The surface this binder covers is a stretch of β-sheet and its neighboring loops on a PilZ domain-containing protein from Rhodocyclales. It mixes exposed hydrophobic side chains with basic and acidic patches. All structures and binding outcomes here are computed, not measured.

Target sequence: MEHRLYRRRSIAISFRVYDDETGQFIGRIGDISKGGLLVYGPSRLPVDRLYRLRIDLPDDHGNPRSVKLIAKSMWSGRDTNPELFSTGFRLFELEKPDNSAALQALLSRFTVAFDEDDDH

Starting minibinder, 67 residues: MSAYEELMDFIAEYNPRIARIYRRQYEEVYKEWEEAGGDSEELRSELLALYQQMKNYLSRLEAKRAQ

The predicted pose of the binder on its target:
Amino acid sequence: MEHRLYRRRSIAISFRVYDDETGQFIGRIGDISKGGLLVYGPSRLPVDRLYRLRIDLPDDHGNPRSVKLIAKSMWSGRDTNPELFSTGFRLFELEKPDNSAALQALLSRFTVAFDEDDDH
Amino acid sequence: MSAYEELMDFIAEYNPRIARIYRRQYEEVYKEWEEAGGDSEELRSELLALYQQMKNYLSRLEAKRAQ
Repeated sequence: MEHRLYRRRSIAISFRVYDDETGQFIGRIGDISKGGLLVYGPSRLPVDRLYRLRIDLPDDHGNPRSVKLIAKSMWSGRDTNPELFSTGFRLFELEKPDNSAALQALLSRFTVAFDEDDDH
Repeated sequence: MSAYEELMDFIAEYNPRIARIYRRQYEEVYKEWEEAGGDSEELRSELLALYQQMKNYLSRLEAKRAQ
């Protein structure tokens, strides 16, 4: 049984991630937790580096939106698929309201609704 | 039948709504990849990431059933 409540508002469950300082494409989010982020991407990233990540989250109407998080790369290497790289990030400065709000927005969009059809 | 289509069919047996969401995202990136000439490494990595996410999702569903 799922212990948390889900609300279906998102039409996407995989989001693009960029380095906000350089514009470099980092990858797509593979998993999210309260303190960490898994990203699948085209290359191995340096480990132990602090990033300002920009994550694209179009709103419910498809309008462009993004959130930003401070994260440090904790590990990076080839995935079980040898053509893909995985990077694990630890999130930082979450005590700041803007960063906490960004994480909550991301978590709510990453969760998939388990509710019934719209008009049932 | 391609590996992608088989995976989508397996996911749809558990959760057809999730299968539709994954299919839409994958096909959108696939169209972008084709329009870019079928040689974009970044778009290829996105297709692989989406495929891996779908495999991970199915694995979690199967692990729950193995109680």

Most of the starting contacts come from the binder's third helix. Its E46 forms salt bridges with target R16 and R28, while its R44 and R60 pair with target E83 and D31, respectively. From helix 2, binder I21 and Y22 rest against target I13. Each round alters the best design so far, which I'll call the template.

Round 1 compares E42→F with the starting design, and the prediction is strongly negative for binding. Binder E42, on helix 3, lies against target F25. An aromatic partner for that ring sounds reasonable, but the variant has no reliable docked position. Phenylalanine may be too bulky for this spot.

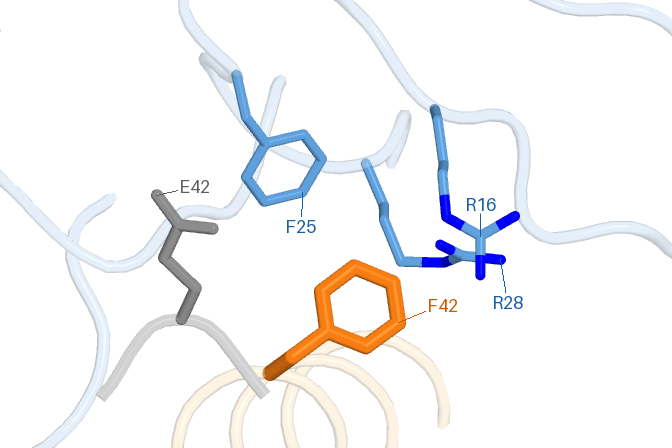
E42→F near target R16, F25 and R28, with the old side chain in gray, the new one in orange and target residues in blue. Throughout, dashed lines are the polar contacts of just the one model drawn; only those that persist from model to model count as bonds in the text.

Round 2 models Q52→R, which appears to enhance binding. The glutamine on helix 3 leans on target Y40. Arginine keeps that contact and adds a salt bridge to target D79 and a hydrogen bond to T80, so its length and positive charge probably suit this acidic loop. R52 goes into the template.

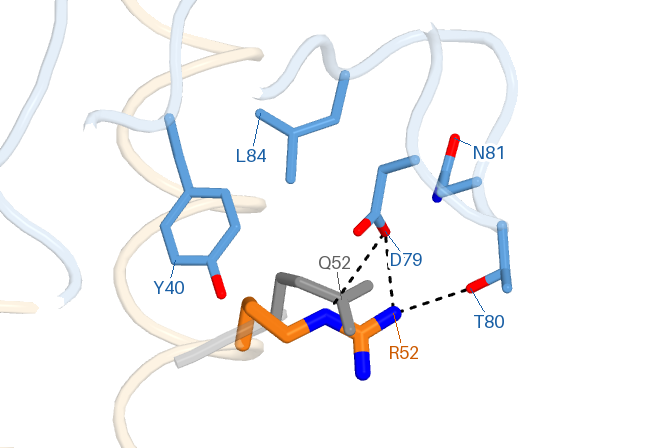
Q52→R with target Y40, D79, T80, N81 and L84.

In round 3's variant, with Y22→T, R44→N and E46→A, predicted recognition of the target is far poorer than in the template. The original residues supply packing against target I13 and salt bridges to E83, R16 and R28, and without them no dependable complex emerges. I suspect the loss of E46's two bridges most, though the changes aren't tested separately.

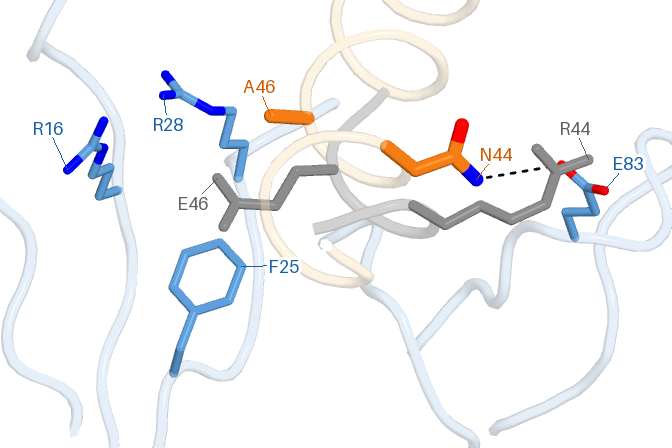
E46→A and R44→N with target R16, F25, R28 and E83.

In round 4 the binder carries E42→Q, Q53→F and N56→R, all on helix 3, and is predicted to outperform the template. Q42 stays against target F25. Position 53 trades hydrogen bonds to target S14 and the I29 backbone for broad packing across I11 through S14, G30 and F110. Position 56 gives up a hydrogen bond to target Y40 to lie along L38 and pair with D31. The binder also shifts, with its Q25 replacing I21 and Y22 against target I13. The new packing and the charge pair could both contribute, and all three changes are carried forward.

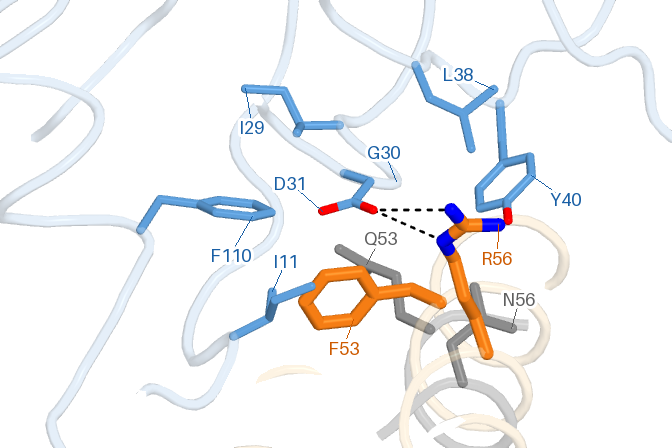
Q53→F and N56→R with target I11, I29, G30, D31, L38, Y40 and F110.

For round 5's K64→Q variant, the modeled interface binds about the same. Binder K64, near the end of helix 3, has no consistent partner, and glutamine only grazes target R8. The hydrogen bond from binder R52 to target Y40 drops out at no evident cost. The template keeps K64.

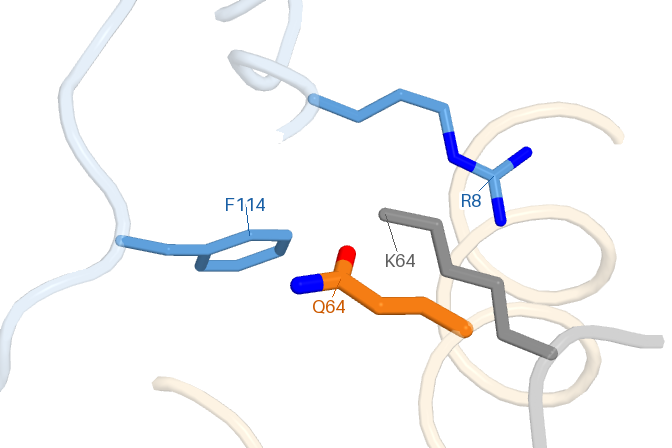
K64→Q with target R8 and F114.

Round 6 sets Y14→M, R44→K and R52→M against the template, and the computed result is negative for binding. Position 14 on helix 1 has no lasting target contact either way, and K44 preserves the bridge to target E83. Methionine at 52 still touches target Y40 but loses the hydrogen bond to it, the L84 contact and the D79 bridge. That loss is the likeliest cause.

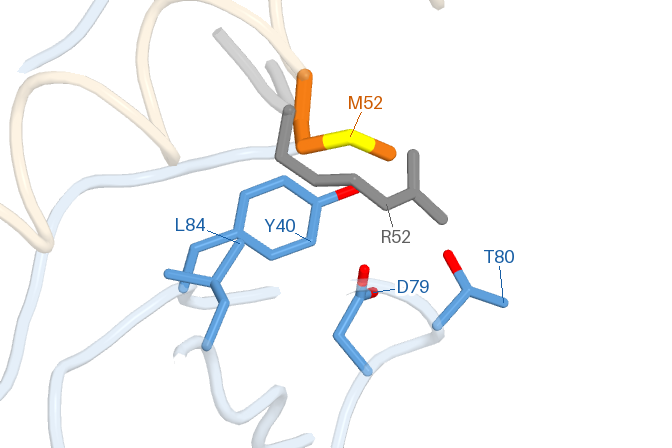
R52→M with target Y40, D79, T80 and L84.

What is modeled in round 7 is N15→L, Y22→W and Q42→F, and the combination appears to impair binding severely. Binder L15, in a loop, merely brushes target D117. On helix 2, tryptophan hydrogen-bonds to the backbone of target A12, whereas tyrosine bonds to that of I11. F42 loses touch with target F25, and binder E46 no longer nestles against R16 and R28. This echoes round 1, although the other changes may share the blame.

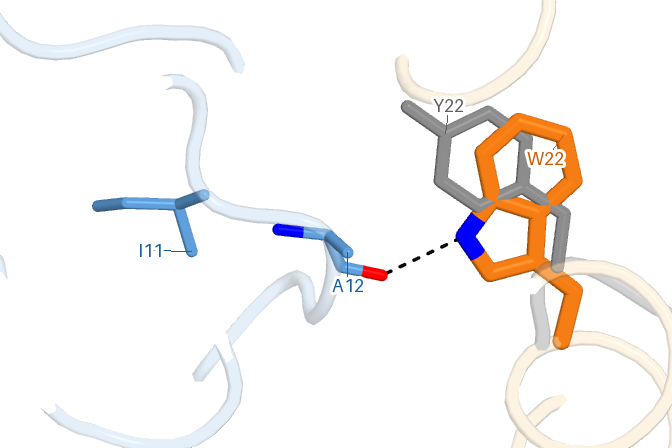
Y22→W with target I11 and A12.

With L43→R, E46→P and R56→E in round 8, predicted recognition is far poorer than the template's. No convincing bound arrangement is found, and chemistry suggests several reasons. Proline removes the bridges to target R16 and R28 and can distort helix 3. Glutamate at 56 puts an acid where the partner of target D31 belongs, and arginine at 43 brings positive charge toward target R16.

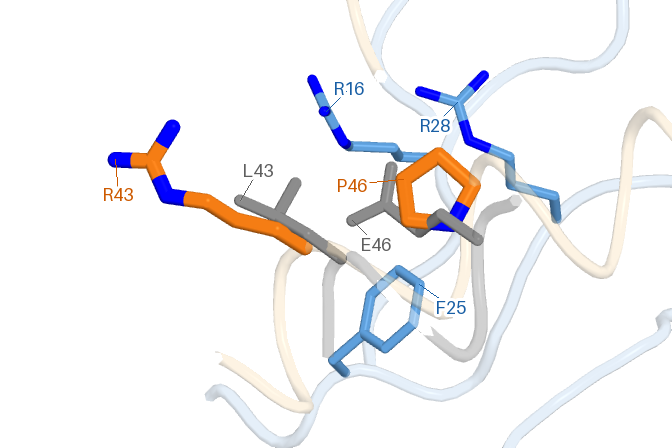
E46→P and L43→R, laid onto the earlier design's pose, with target R16, F25 and R28.

Round 9's binder carries L43→D alone and is predicted to underperform the template. The leucine on helix 3 only skims target R16, and aspartate forms no salt bridge in its place. Elsewhere, binder R52 and R56 lose some contact with target Y40, D79 and D31. The effect may be indirect, since aspartate supports a helix less well than leucine.

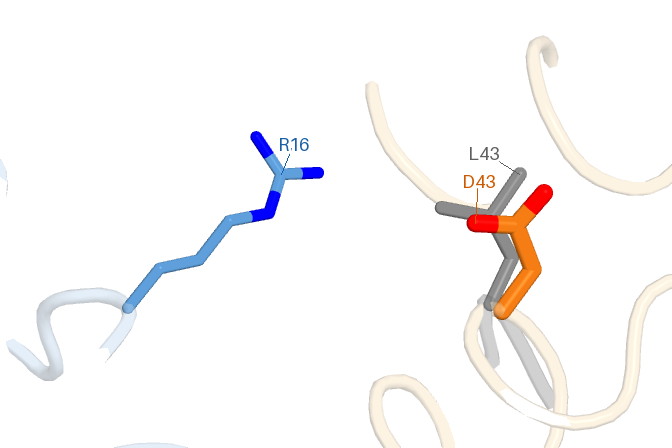
L43→D with target R16.

For the L50→F variant in round 10, the interface is predicted to bind much worse. Leucine in the middle of helix 3 sits against target R28, whereas phenylalanine meets S14 instead. Binder Q25 loses its hydrogen bond to the target S14 backbone, and binder R52 loses its bond to Y40. The larger ring seems to disturb the fit around it.

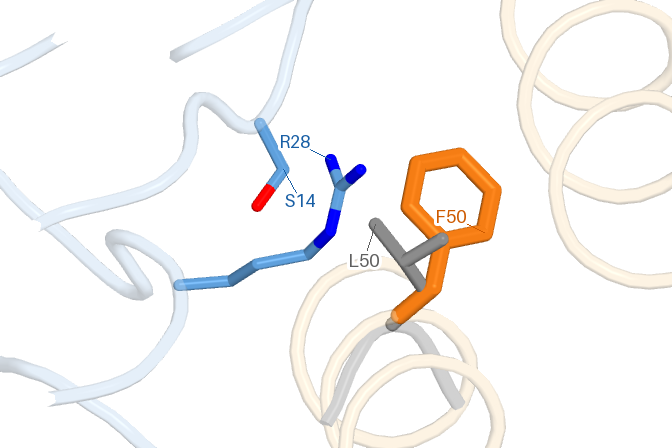
L50→F with target S14 and R28.

Round 11 tries I18→R, E46→Q and L48→Q, and the calculation comes out strongly negative for binding. Binder I18 has no regular target contact, L48 covers target L84, and E46 bridges to R16 and R28. The variant can't be placed on the target with confidence. Glutamine keeps glutamate's size without its charge, so charge may be what matters at 46, though the accompanying changes cloud that reading.

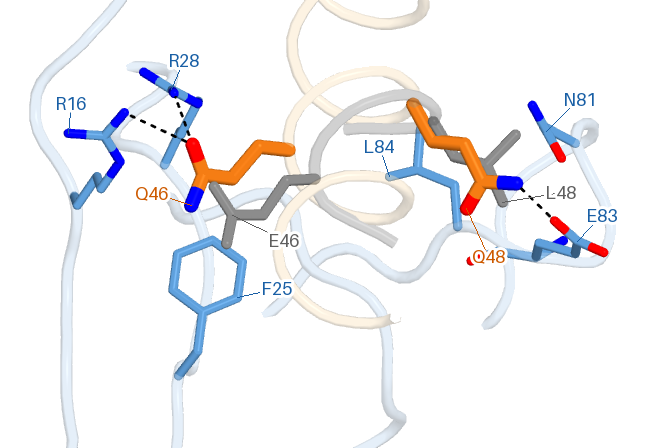
E46→Q and L48→Q with target R16, F25, R28, N81, E83 and L84.

Round 12 models E32→R, L48→A, F53→Q and R56→L, which together appear to impair binding badly. On helix 2, the salt bridge from position 32 to target R16 becomes a close approach of two positive charges. A48 still reaches target L84, but Q53 makes only glancing contacts in place of the ring's broad packing, and L56 touches target D31 without pairing with its charge. The binder shifts, and its R44 loses the bridge to target E83. Poorer charge matching probably explains much of this.

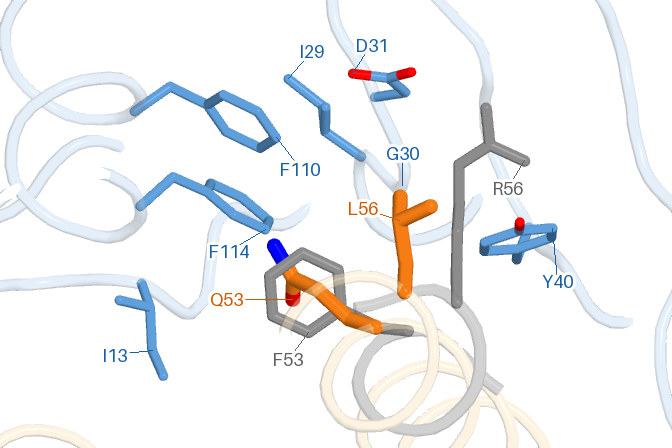
F53→Q and R56→L with target I13, I29, G30, D31, Y40, F110 and F114.

In the S45→E variant of round 13, computed recognition is far poorer than in the template. The small serine on helix 3 fits against target P42, and with glutamate there is no trustworthy docking. A carboxylate may be costly to bury against proline, particularly with target E83 nearby.

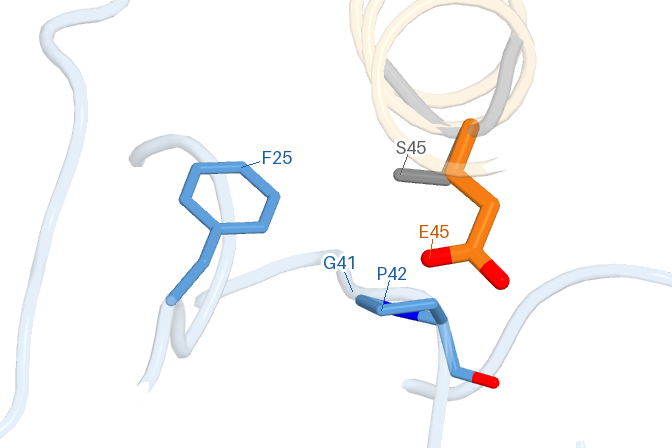
S45→E, laid onto the earlier design's pose, with target F25, G41 and P42.

Carrying Q42→V in round 14, the binder is predicted to underperform the template. Valine touches target F25 just as glutamine does, and binder R56 and Y57 even gain contacts with target Y40 and F114. The contacts don't explain this decline.

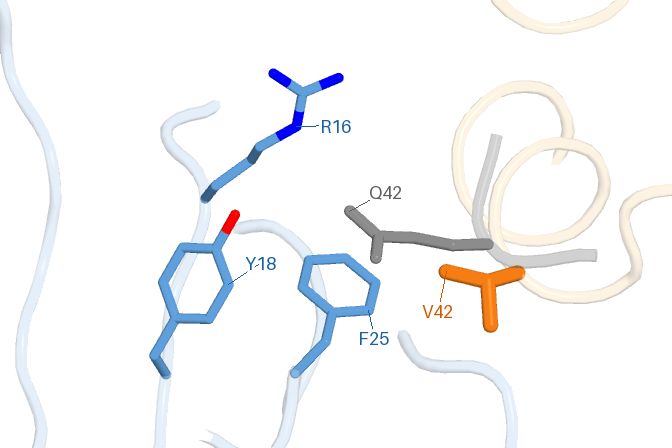
Q42→V with target R16, Y18 and F25.

For round 15's S45→I variant, the modeled interface binds better. Isoleucine extends the contact from target P42 to G41 as well. Binder Q42 gains a hydrogen bond to target Y18, while binder A49 eases away from Y40. Taken with round 13, this suggests that the site has room for a larger side chain and prefers a nonpolar one. I45 joins the template.

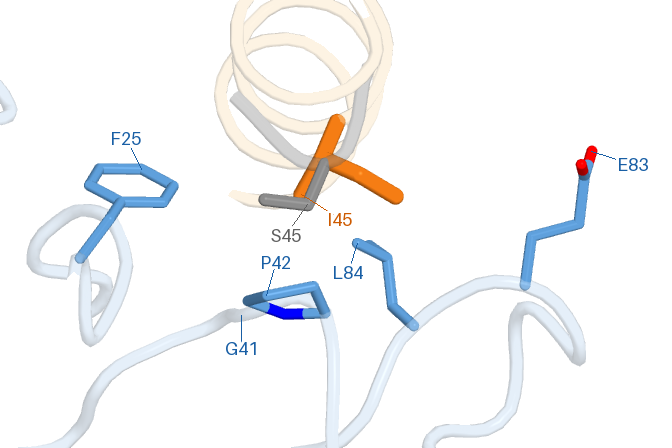
S45→I with target F25, G41, P42, E83 and L84.

Round 16 compares V29→K, Q42→A, A49→T and R56→H with that template, and the prediction is strongly negative. K29 on helix 2 turns a faint contact with target R16 into a meeting of like charges, and A42 lets go of target Y18 and F25. T49 gains a hydrogen bond to target R28, while H56 replaces the D31 salt bridge with hydrogen bonds to D31 and Y40. The binder moves, gaining a bridge from its K64 to target D118 but losing the one from its E32 to R16. The new polar contacts apparently don't cover the losses.

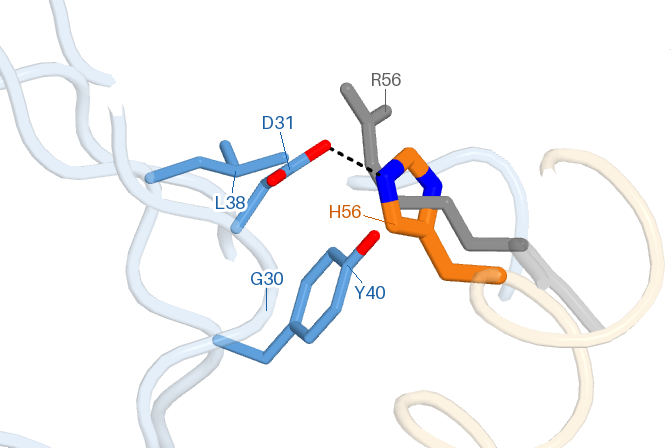
R56→H with target G30, D31, L38 and Y40.

Modeled in round 17 are I18→V, L48→F and R52→Q, which appear to impair binding. Neither residue at 18 holds a target contact, and F48 touches target E83 and L84 as leucine does. Q52 loses the hydrogen bond to target Y40 and reduces the D79 salt bridge to a hydrogen bond. Given round 2, that is the most plausible cause.

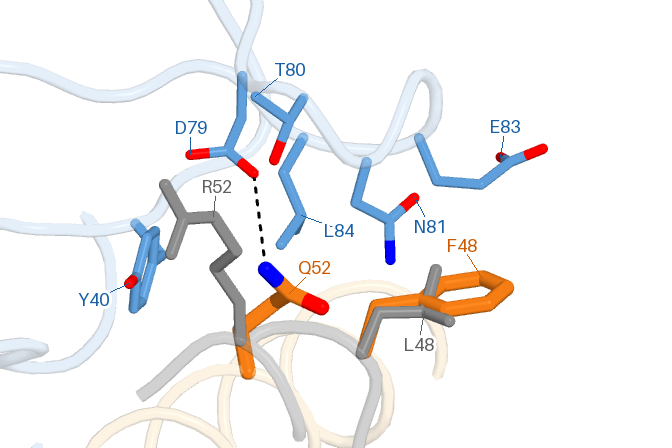
R52→Q and L48→F with target Y40, D79, T80, N81, E83 and L84.

In round 18's variant, with I18→V, Y22→N, F53→Q and K64→Q, predicted recognition improves over the template. V18 now meets target F114, N22 makes only slight contact, much like the tyrosine, and position 64 remains unengaged. Q53 covers less than the ring does, but it lies against target I13 and G30 and hydrogen-bonds to both backbones. Along helix 2, binder I21 settles on target I13, R24 bonds to the I11 backbone, and Q25 moves its packing from I13 to A12. F53→Q also features in round 12, so its value may depend on its neighbors. No single change can take the credit, and all four are kept.

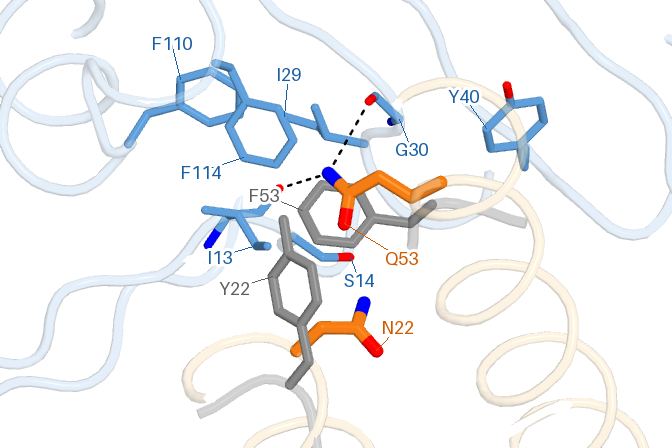
F53→Q and Y22→N with target I13, S14, I29, G30, Y40, F110 and F114.

That makes the round 18 design the best overall, predicted to bind far better than the start and modeled with a confident interface. It carries I18→V, Y22→N, E42→Q, S45→I, Q52→R, N56→R and K64→Q, with position 53 back at its original glutamine.

Final sequence: MSAYEELMDFIAEYNPRVARINRRQYEEVYKEWEEAGGDSEQLRIELLALYRQMKRYLSRLEAQRAQ

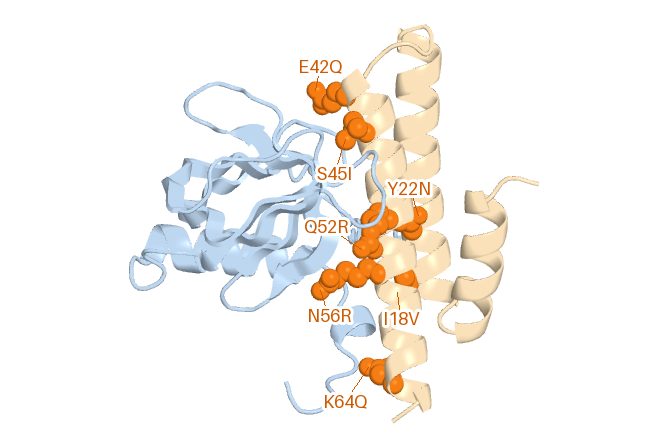
The final complex, with the target in pale blue, the binder in pale orange and side chains that differ from the start as orange spheres.

For this target, the predictions favor a binder that matches charge patch by patch, mostly along helix 3. That means glutamate at binder 46 facing target R16 and R28, another at 32 facing R16, and positive side chains at 44 for target E83, 52 for D79, and 56 and 60 for D31. Arginine at 52 has the cleanest support, while the rest is inferred from contacts and combined changes.

Between those charges, the models favor isoleucine at binder 45 over target G41 and P42, a hydrophobic residue at 48 against L84, and leucine left in place at 43 and 50. Glutamine suits binder 42, beside target Y18 and F25. Position 53 can work through either aromatic packing or backbone hydrogen bonds, with helix 2 holding the target's I11 to S14 loop.

The predictions argue against phenylalanine at binder 42 or 50, valine at 42, acids at 43 or 45, positive charge near target R16, and giving up the salt bridges at 46, 52 or 56.